User: The target is a WYL domain-containing protein from a Chloroflexota bacterium, possibly just one domain of it.

Its sequence: MQFSRRSEPLRLIATRLGLPVVETIMRAATVNEALRITVYYHDERAPDSVATLKRGHGSACQLEVVYDKSPRRAMLHYDIPVERYRKLLGALRRAKFDRLDDEEDLPYTGVDWWLIERAAGSFYHDIALCPTSARGHHREVVLALREHLSEAVHQGV

The starting 87-residue minibinder: MSFGKDFGIKDPEAVQAIDVMFELAFEAVARKDLSEETEEEVSETIQGYMDYVQEIKAENGNGEVDPEQKEKLKSYIKRLQDILESN

Predicted structure:
């Protein structure tokens, strides 16, 4: 699995949470597709989070959101209708997600970061972007997630 | 509460080392003045660190870290620091 270079520090968040990497998730016979969104808050105003969506054969996808550094570990579970997931994938396709590189010129400090990973079969692609300054197709990815999978990027308490 | 099941690693010093590694990894990948060879070395170091954390989780099961494992975790941090200082 080839990762984008800018994704490497954001992957440490999932490692800190003890979550399996997406490659491991895709090995399960019940998982056909996965989408993971890692959210980093540079100023610690909210806990960092890792949201993992899994699609299998059923009528709903399973979304789990884990929040870091909460006084109590918060894990939220959502059943996402397959039709809503399909709308998200359509928006990501229009944004050219599968061919999109990391956002250029991301500042090291002072900005939030999202890492978005998509897997289906042997396909894997990821991008890192700043949600507040994203432009062009990167902005379209941000809008797609906020519109169709807001649970994955919702600020925890 | 230990995220021993939640974070995978229970030892407080090892958890703090993850935070240090995170800070250094961000600095390293944001650098635009590194050669391709140095950027590969940075990537290999970060990847090696993540792989080793997974090995510790697989070996220990309970998230405990022995002194030799702590030193190896710290060696990744020092290696990345050395790369950044020499460039």
């Amino acid at each position: 699995m080839q990762f984008s270079r800018r994704s490497e520090p954001l992957r440490l968040i999932a490692t800190r949470l003890g979550l399996p990497v997406v490659e491991t998730i895709m090995r399960a016979a019940t998982v056909n597709e996965a989408l993971r969104i890692t959210v980093y808050y540079h100023d610690e105003r909210a806990p960092d989070s890792v949201a993992t969506l899994k699609r299998g054969h059923g009528s709903a996808c399973q979304l789990e959101v884990v929040y870091d550094k909460s006084p109590r570990r918060a894990m939220l579970h959502y059943d996402i209708p397959v039709e809503r997931y399909r709308k998200l994938l359509g928006a990501l396709r229009r944004a050219k997600f599968d061919r999109l590189d990391d956002e250029e010129d991301l500042p090291y400090t002072g900005v939030d970061w999202w890492l978005i990973e998509r897997a289906a079969g042997s396909f894997y692609h990821d991008i890192a972007l700043c949600p507040t300054s994203a432009r062009g197709h990167h902005r379209e990815v941000v809008l797609a997630l906020r519109e169709h999978l807001s649970e994955a990027v919702h600020q925890g308490v | 509460m230990s995220f021993g099941k939640d974070f995978g690693i229970k030892d407080p010093e090892a958890v703090q080392a993850i935070d240090v590694m995170f800070e250094l990894a961000f600095e390293a990948v944001a650098r635009k003045d590194l050669s391709e060879e140095t950027e590969e070395e940075v990537s290999e170091t970060i990847q090696g660190y993540m792989d080793y954390v997974q090995e510790i989780k697989a070996e220990n099961g309970n998230g405990e870290v022995d002194p030799e494992q702590k030193e190896k975790l710290k060696s990744y941090i020092k290696r990345l620091q050395d790369i950044l200082e020499s460039n």

Where is the site?

Expert: It covers the target's helical stretch from R5 to L17, the following loop through V21, Y40, D48, and the strand and loop region from D68 to L76. All structures and binding effects here are model predictions, and experiments might show something different.

User: What happens with E to R at position 27, in the binder's first helix, and S to A at 43, in its second?

Expert: The mutant is inferior by the score. Neither it nor the starting design docks reliably, so contacts offer no explanation. The start remains the template, the design that further mutations build on.

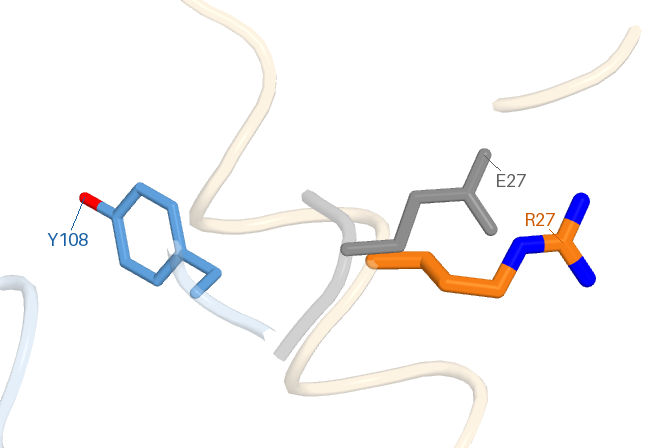
E to R at position 27 near target Y108, with the old side chain gray, the new one orange and target residues blue. Here and below, any dashes link polar atoms that lie close in one sampled model; only those that persist from model to model count as bonds in the text.

User: And F to Y at position 3, in the binder's strand, with D to Y at loop position 6?

Expert: Predicted binding is reduced, and both are dropped. There is still no dependable pose to interpret.

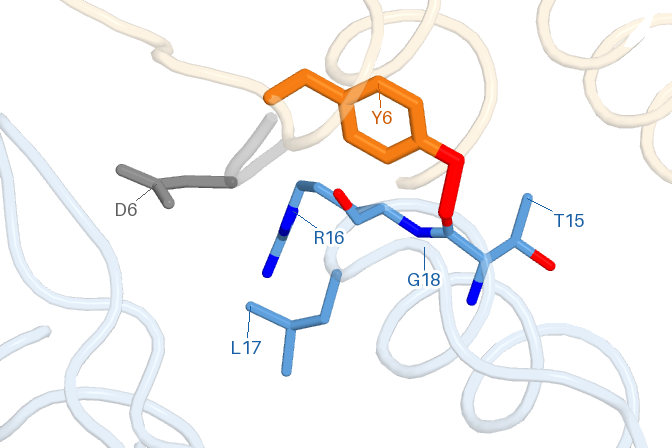
D to Y at position 6 near target T15 to G18, with the old binder overlaid on the new pose.

User: What about V to R at position 15, D to N at 19 and A to E at 30, all in the first helix, plus M to I at 50 in the second?

Expert: Computed binding goes up sharply, making this the template. A credible pose appears, with binder I50 against target R11 and L12, N19 hydrogen-bonded to target R16, and E30 against target Y108. Binder R15 lies near the like-charged target R73. This mutant alone cannot show which mutation matters most.

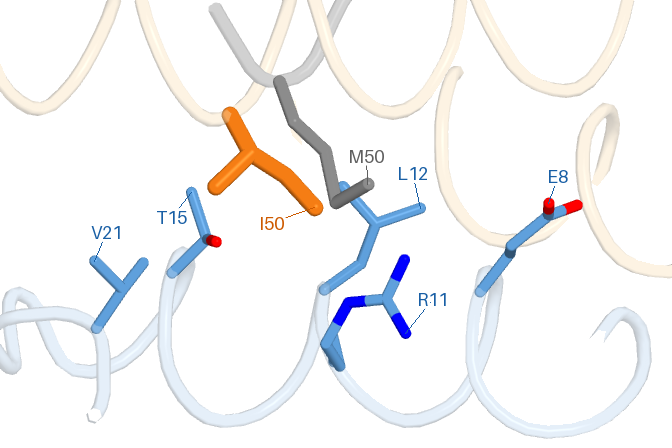
M to I at position 50, with target R11, L12 and T15.

User: E to D at position 39, in the second helix?

Expert: It is predicted to be very harmful and is discarded. Binder E39 packs against target R5 and forms a salt bridge with it, whereas the mutant has no reliable pose. Aspartate keeps the charge but is one carbon shorter, so reach probably matters.

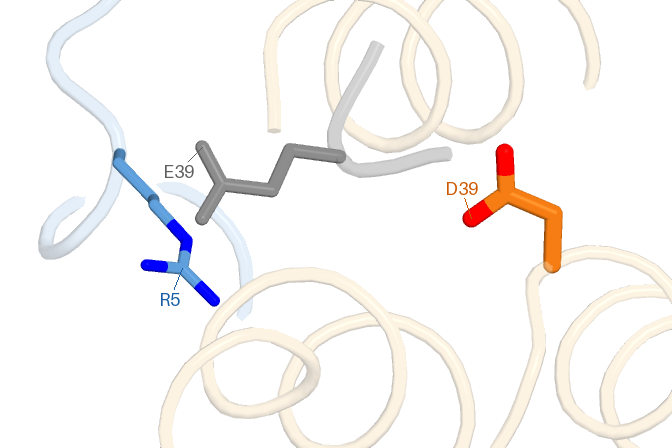
E to D at position 39 near target R5, overlaid on the earlier pose.

User: K to E at loop position 5?

Expert: This mutant outperforms the template in silico and replaces it. Neither side chain touches the target steadily, and binder V29 and R31 lose contacts with target R5, so contacts don't explain the gain. Extra negative charge may suit this arginine-rich site.

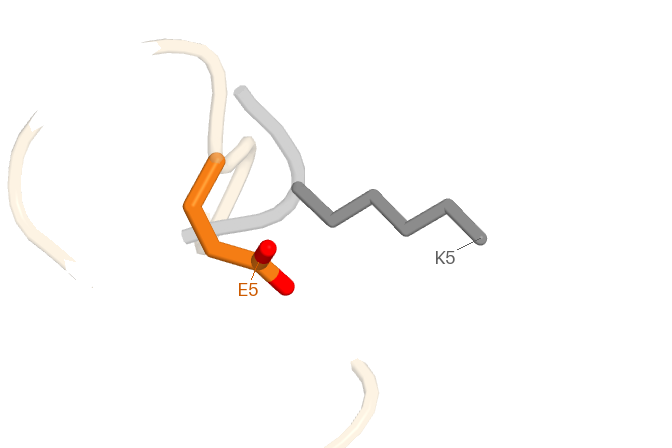
K to E at position 5, with no target residue close enough to draw.

User: How about G to E at position 8 and L to K at 34, both in loops?

Expert: Predicted binding is greatly reduced, so the template stays. Binder G8 only grazes target G18, L34 has no stable target contact, and the mutant cannot be placed with confidence. Lost glycine flexibility or a disturbed fold could be responsible.

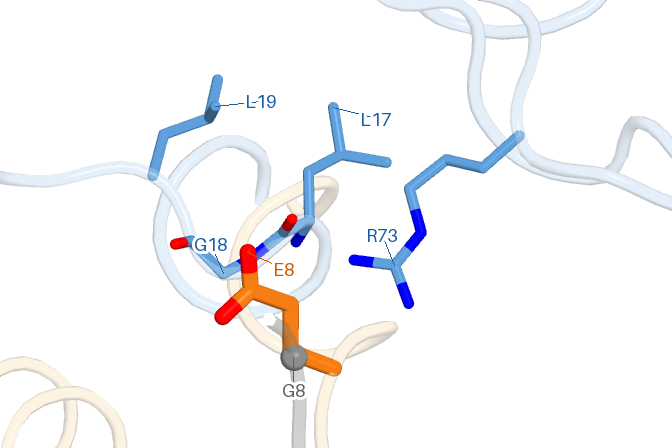
G to E at position 8 near target L17, G18 and R73, overlaid on the earlier pose.

User: R to F at position 15 together with K to L at 57, in the second helix?

Expert: The pair is far inferior by the score and is not kept. It removes binder R15's charge from beside target R73, but also K57's packing and hydrogen bond at the backbone of target G18. The pose becomes uncertain.

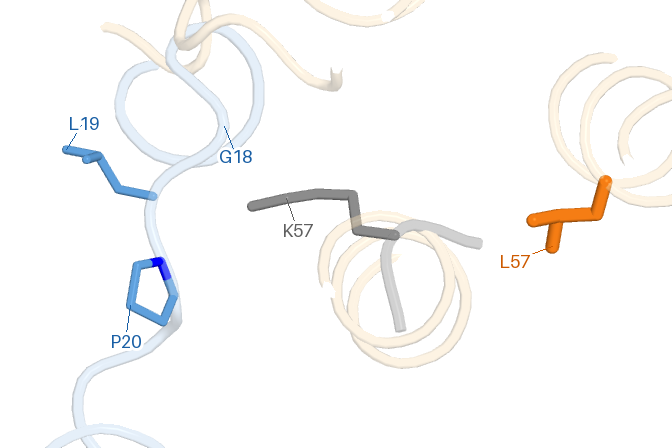
K to L at position 57 in the double mutant, near target G18 to P20, overlaid on the earlier pose.

User: And K to L at position 57 alone?

Expert: Computed binding again goes down steeply, and K57 stays. This mutation is enough to lose the pose, probably because leucine's side chain cannot donate a hydrogen bond to target G18.

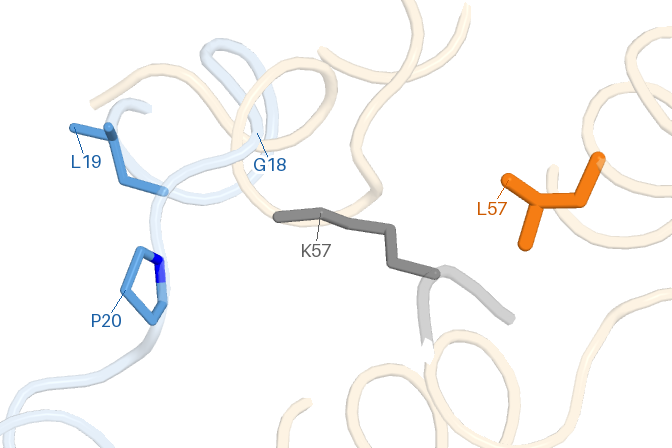
K to L at position 57 alone, near target G18 to P20, overlaid on the earlier pose.

User: What of S to N at position 2, R to V at 15, E to K at 40 and I to M at 50?

Expert: The mutant underperforms badly in silico, and none is retained. In the template, binder S2 in the strand and E40 in the second helix only brush target E64 and R5, respectively, while I50 packs against target R11 and L12. The mutant has no trustworthy pose, and the cause could lie with any of the four.

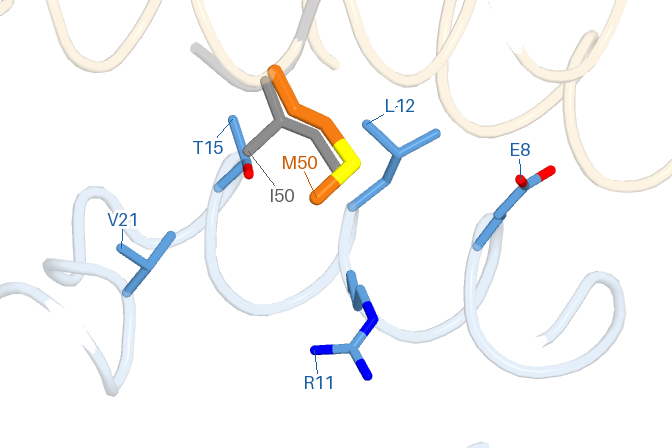
I to M at position 50 in the quadruple mutant, with target R11, L12 and T15.

User: I to M at position 50 by itself?

Expert: Predicted binding is strongly reduced, so I50 stays. Methionine alone undoes the docking, suggesting that isoleucine contributed to the earlier four-mutation gain. Its compact, branched shape may fit target R11 and L12 better than a long, flexible chain.

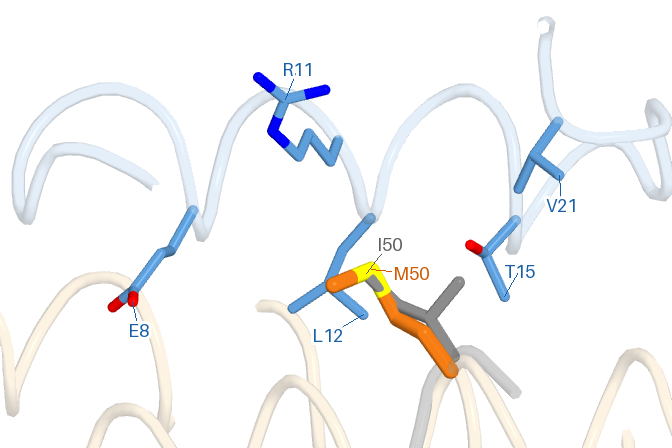
I to M at position 50 alone, with target R11, L12 and T15.

User: K to Y at position 32, in the loop after the first helix?

Expert: That is predicted to be very harmful, and the template is unchanged. Binder K32 has no lasting target contact, while tyrosine skims target R5 and Y108, and binder V29 regains packing on R5. These contacts don't account for the drop.

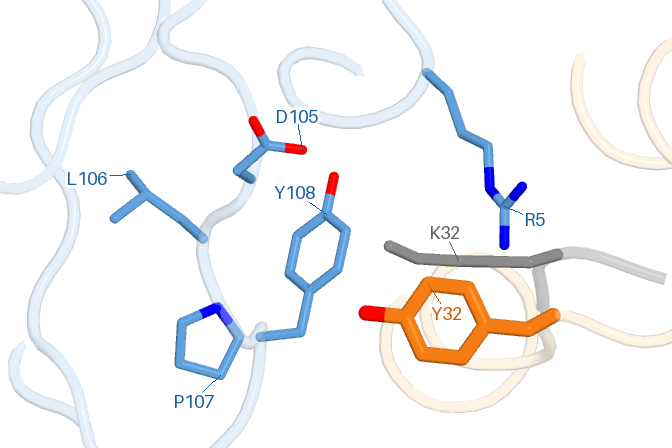
K to Y at position 32, with target R5 and Y108.

User: Q to A at position 54, in the second helix?

Expert: Computed binding goes down, so Q54 is retained. It hydrogen-bonds to the backbone of target L19 and rests on V21. Alanine does neither, and binder K57 also stops packing on target G18, so the glutamine seems to steady this end of the interface.

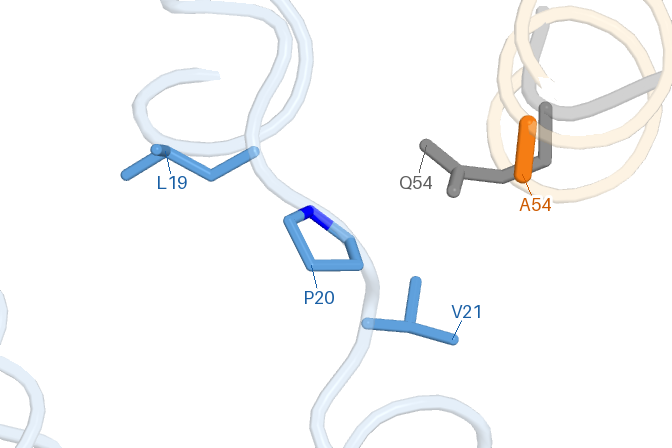
Q to A at position 54, with target L19, P20 and V21.

User: A to L at position 25, in the first helix?

Expert: By the score it is far inferior, and it is set aside. Binder A25 sits against target P9, and with leucine no convincing pose remains. There is probably too little room for the larger side chain.

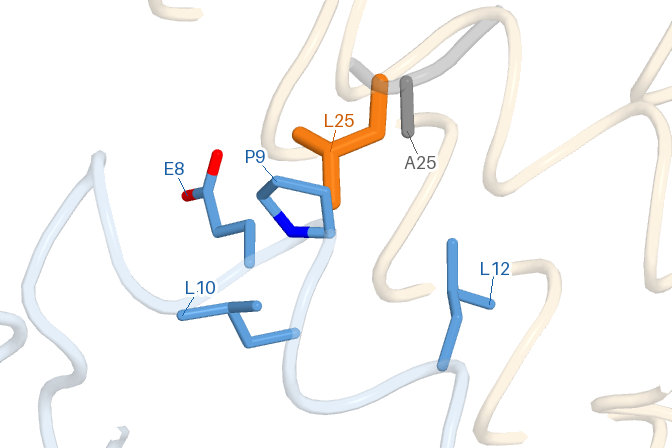
A to L at position 25 near target P9 and L12, overlaid on the earlier pose.

User: F to Y at position 3, now with F to K at 22 in the first helix?

Expert: Predicted binding is improved, and both enter the template. Binder position 3 only grazes target M75 either way. Position 22 trades packing on target I13 and Y40 for packing on L12 and a salt bridge to D48. Binder M1, N19 and F26 also gain packing on target L76, R16 and L10, respectively. The salt bridge is a plausible contributor, though the mutations aren't separated.

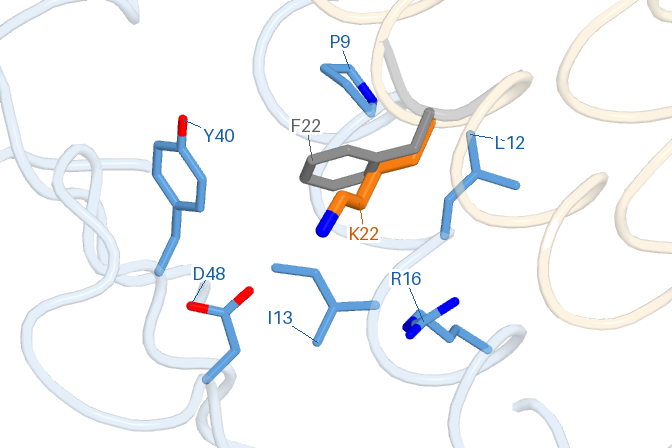
F to K at position 22, with target L12, I13, Y40 and D48.

User: Then K to R at position 22?

Expert: It underperforms in silico, leaving K22 in place. Arginine keeps the contacts with target L12 and D48, and binder Q47 gains a hydrogen bond to target R11. However, its charge comes close to target R16, and that repulsion may outweigh the gain.

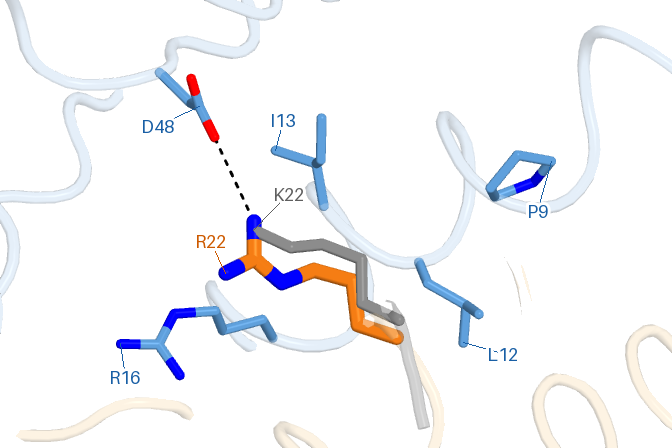
K to R at position 22, with target L12, R16 and D48.

User: K to D at position 22 with I to V at 50?

Expert: Computed binding goes down a long way, the pose is no longer reliable, and neither is kept. Aspartate would put a negative charge where lysine pairs with target D48, and valine offers less bulk against target R11 and L12. Either could be the cause.

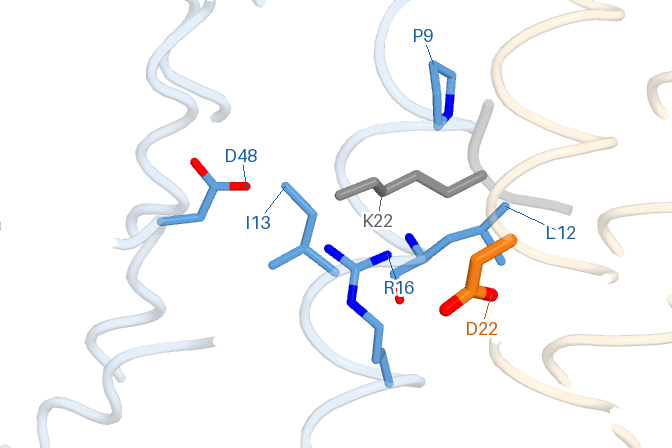
K to D at position 22, with target L12, R16 and D48.

User: I to A at loop position 9?

Expert: The mutation is predicted to be helpful and joins the template. Isoleucine makes no steady target contact, and alanine just brushes target P71. Nearby, binder D6 switches its salt bridge from target R73 to R16, and F7 gains a backbone hydrogen bond with R16. The smaller residue may let the loop settle, although D6 now nears the like-charged target D68 and binder Q47 loses packing on target F3.

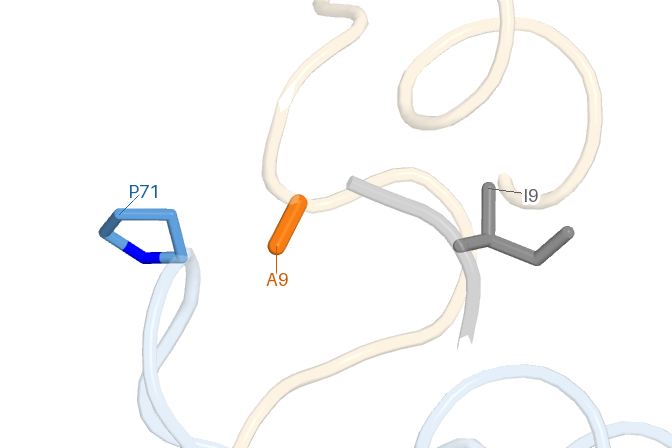
I to A at position 9 near target P71, with the old binder overlaid on the new pose.

User: E to Q at position 36 and Y to F at 49, both in the second helix?

Expert: This mutant is superior by the score and becomes the template. Binder position 36 has no steady target contact before or after, and either ring at 49 packs on target L12. Binder A28 gains a backbone hydrogen bond to target R5, but V29 leaves target Y108, and binder R15 and K32 approach target R16 and R6, respectively. Dropping the hydroxyl may suit the greasy L12, but these mixed changes give no clear explanation.

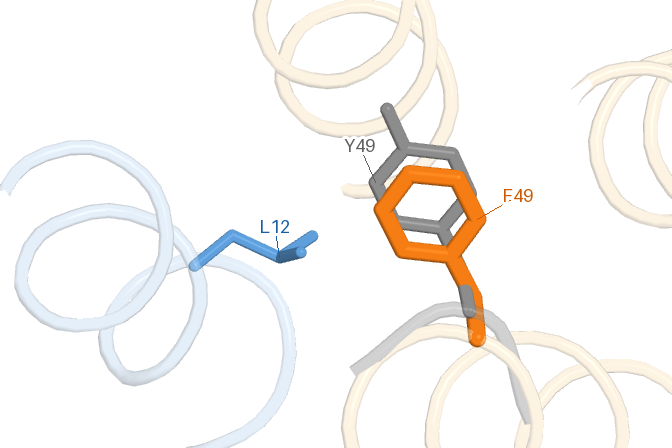
Y to F at position 49, with target L12.

User: Which design is best overall, and what does this target want?

Expert: That last template is best, with a confidently modelled interface and predicted binding far above the start.

Its sequence: MSYGEDFGAKDPEARQAINVMKELAFEAVERKDLSQETEEEVSETIQGFIDYVQEIKAENGNGEVDPEQKEKLKSYIKRLQDILESN

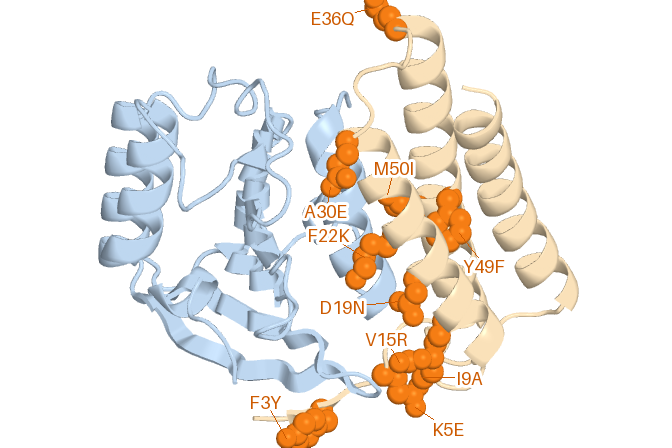
The final complex, with the target pale blue, the binder pale orange and side chains that differ from the start as orange spheres.

The predictions favor two helices lying against the target's helical stretch, with binder S2 and G4 pairing backbones with target M75 and R73. At the center, they favor isoleucine at binder position 50 on target L12, flanked by M21 and F49, and a small alanine at 25 against target P9.

Around that core, they favor polar side chains with the right reach: glutamate at 39 for target R5, lysine at 22 for target D48, and glutamine at 54 and lysine at 57 for the backbone of target L19 and G18. In the binder's early loop, glutamate at 5 and alanine at 9 are preferred, despite little direct contact.

The changes to avoid, by these predictions, are methionine at 50, extra bulk at 25, a shorter acid at 39, arginine at 22, tyrosine at 32, and loss of the hydrogen-bonding side chains at 54 and 57.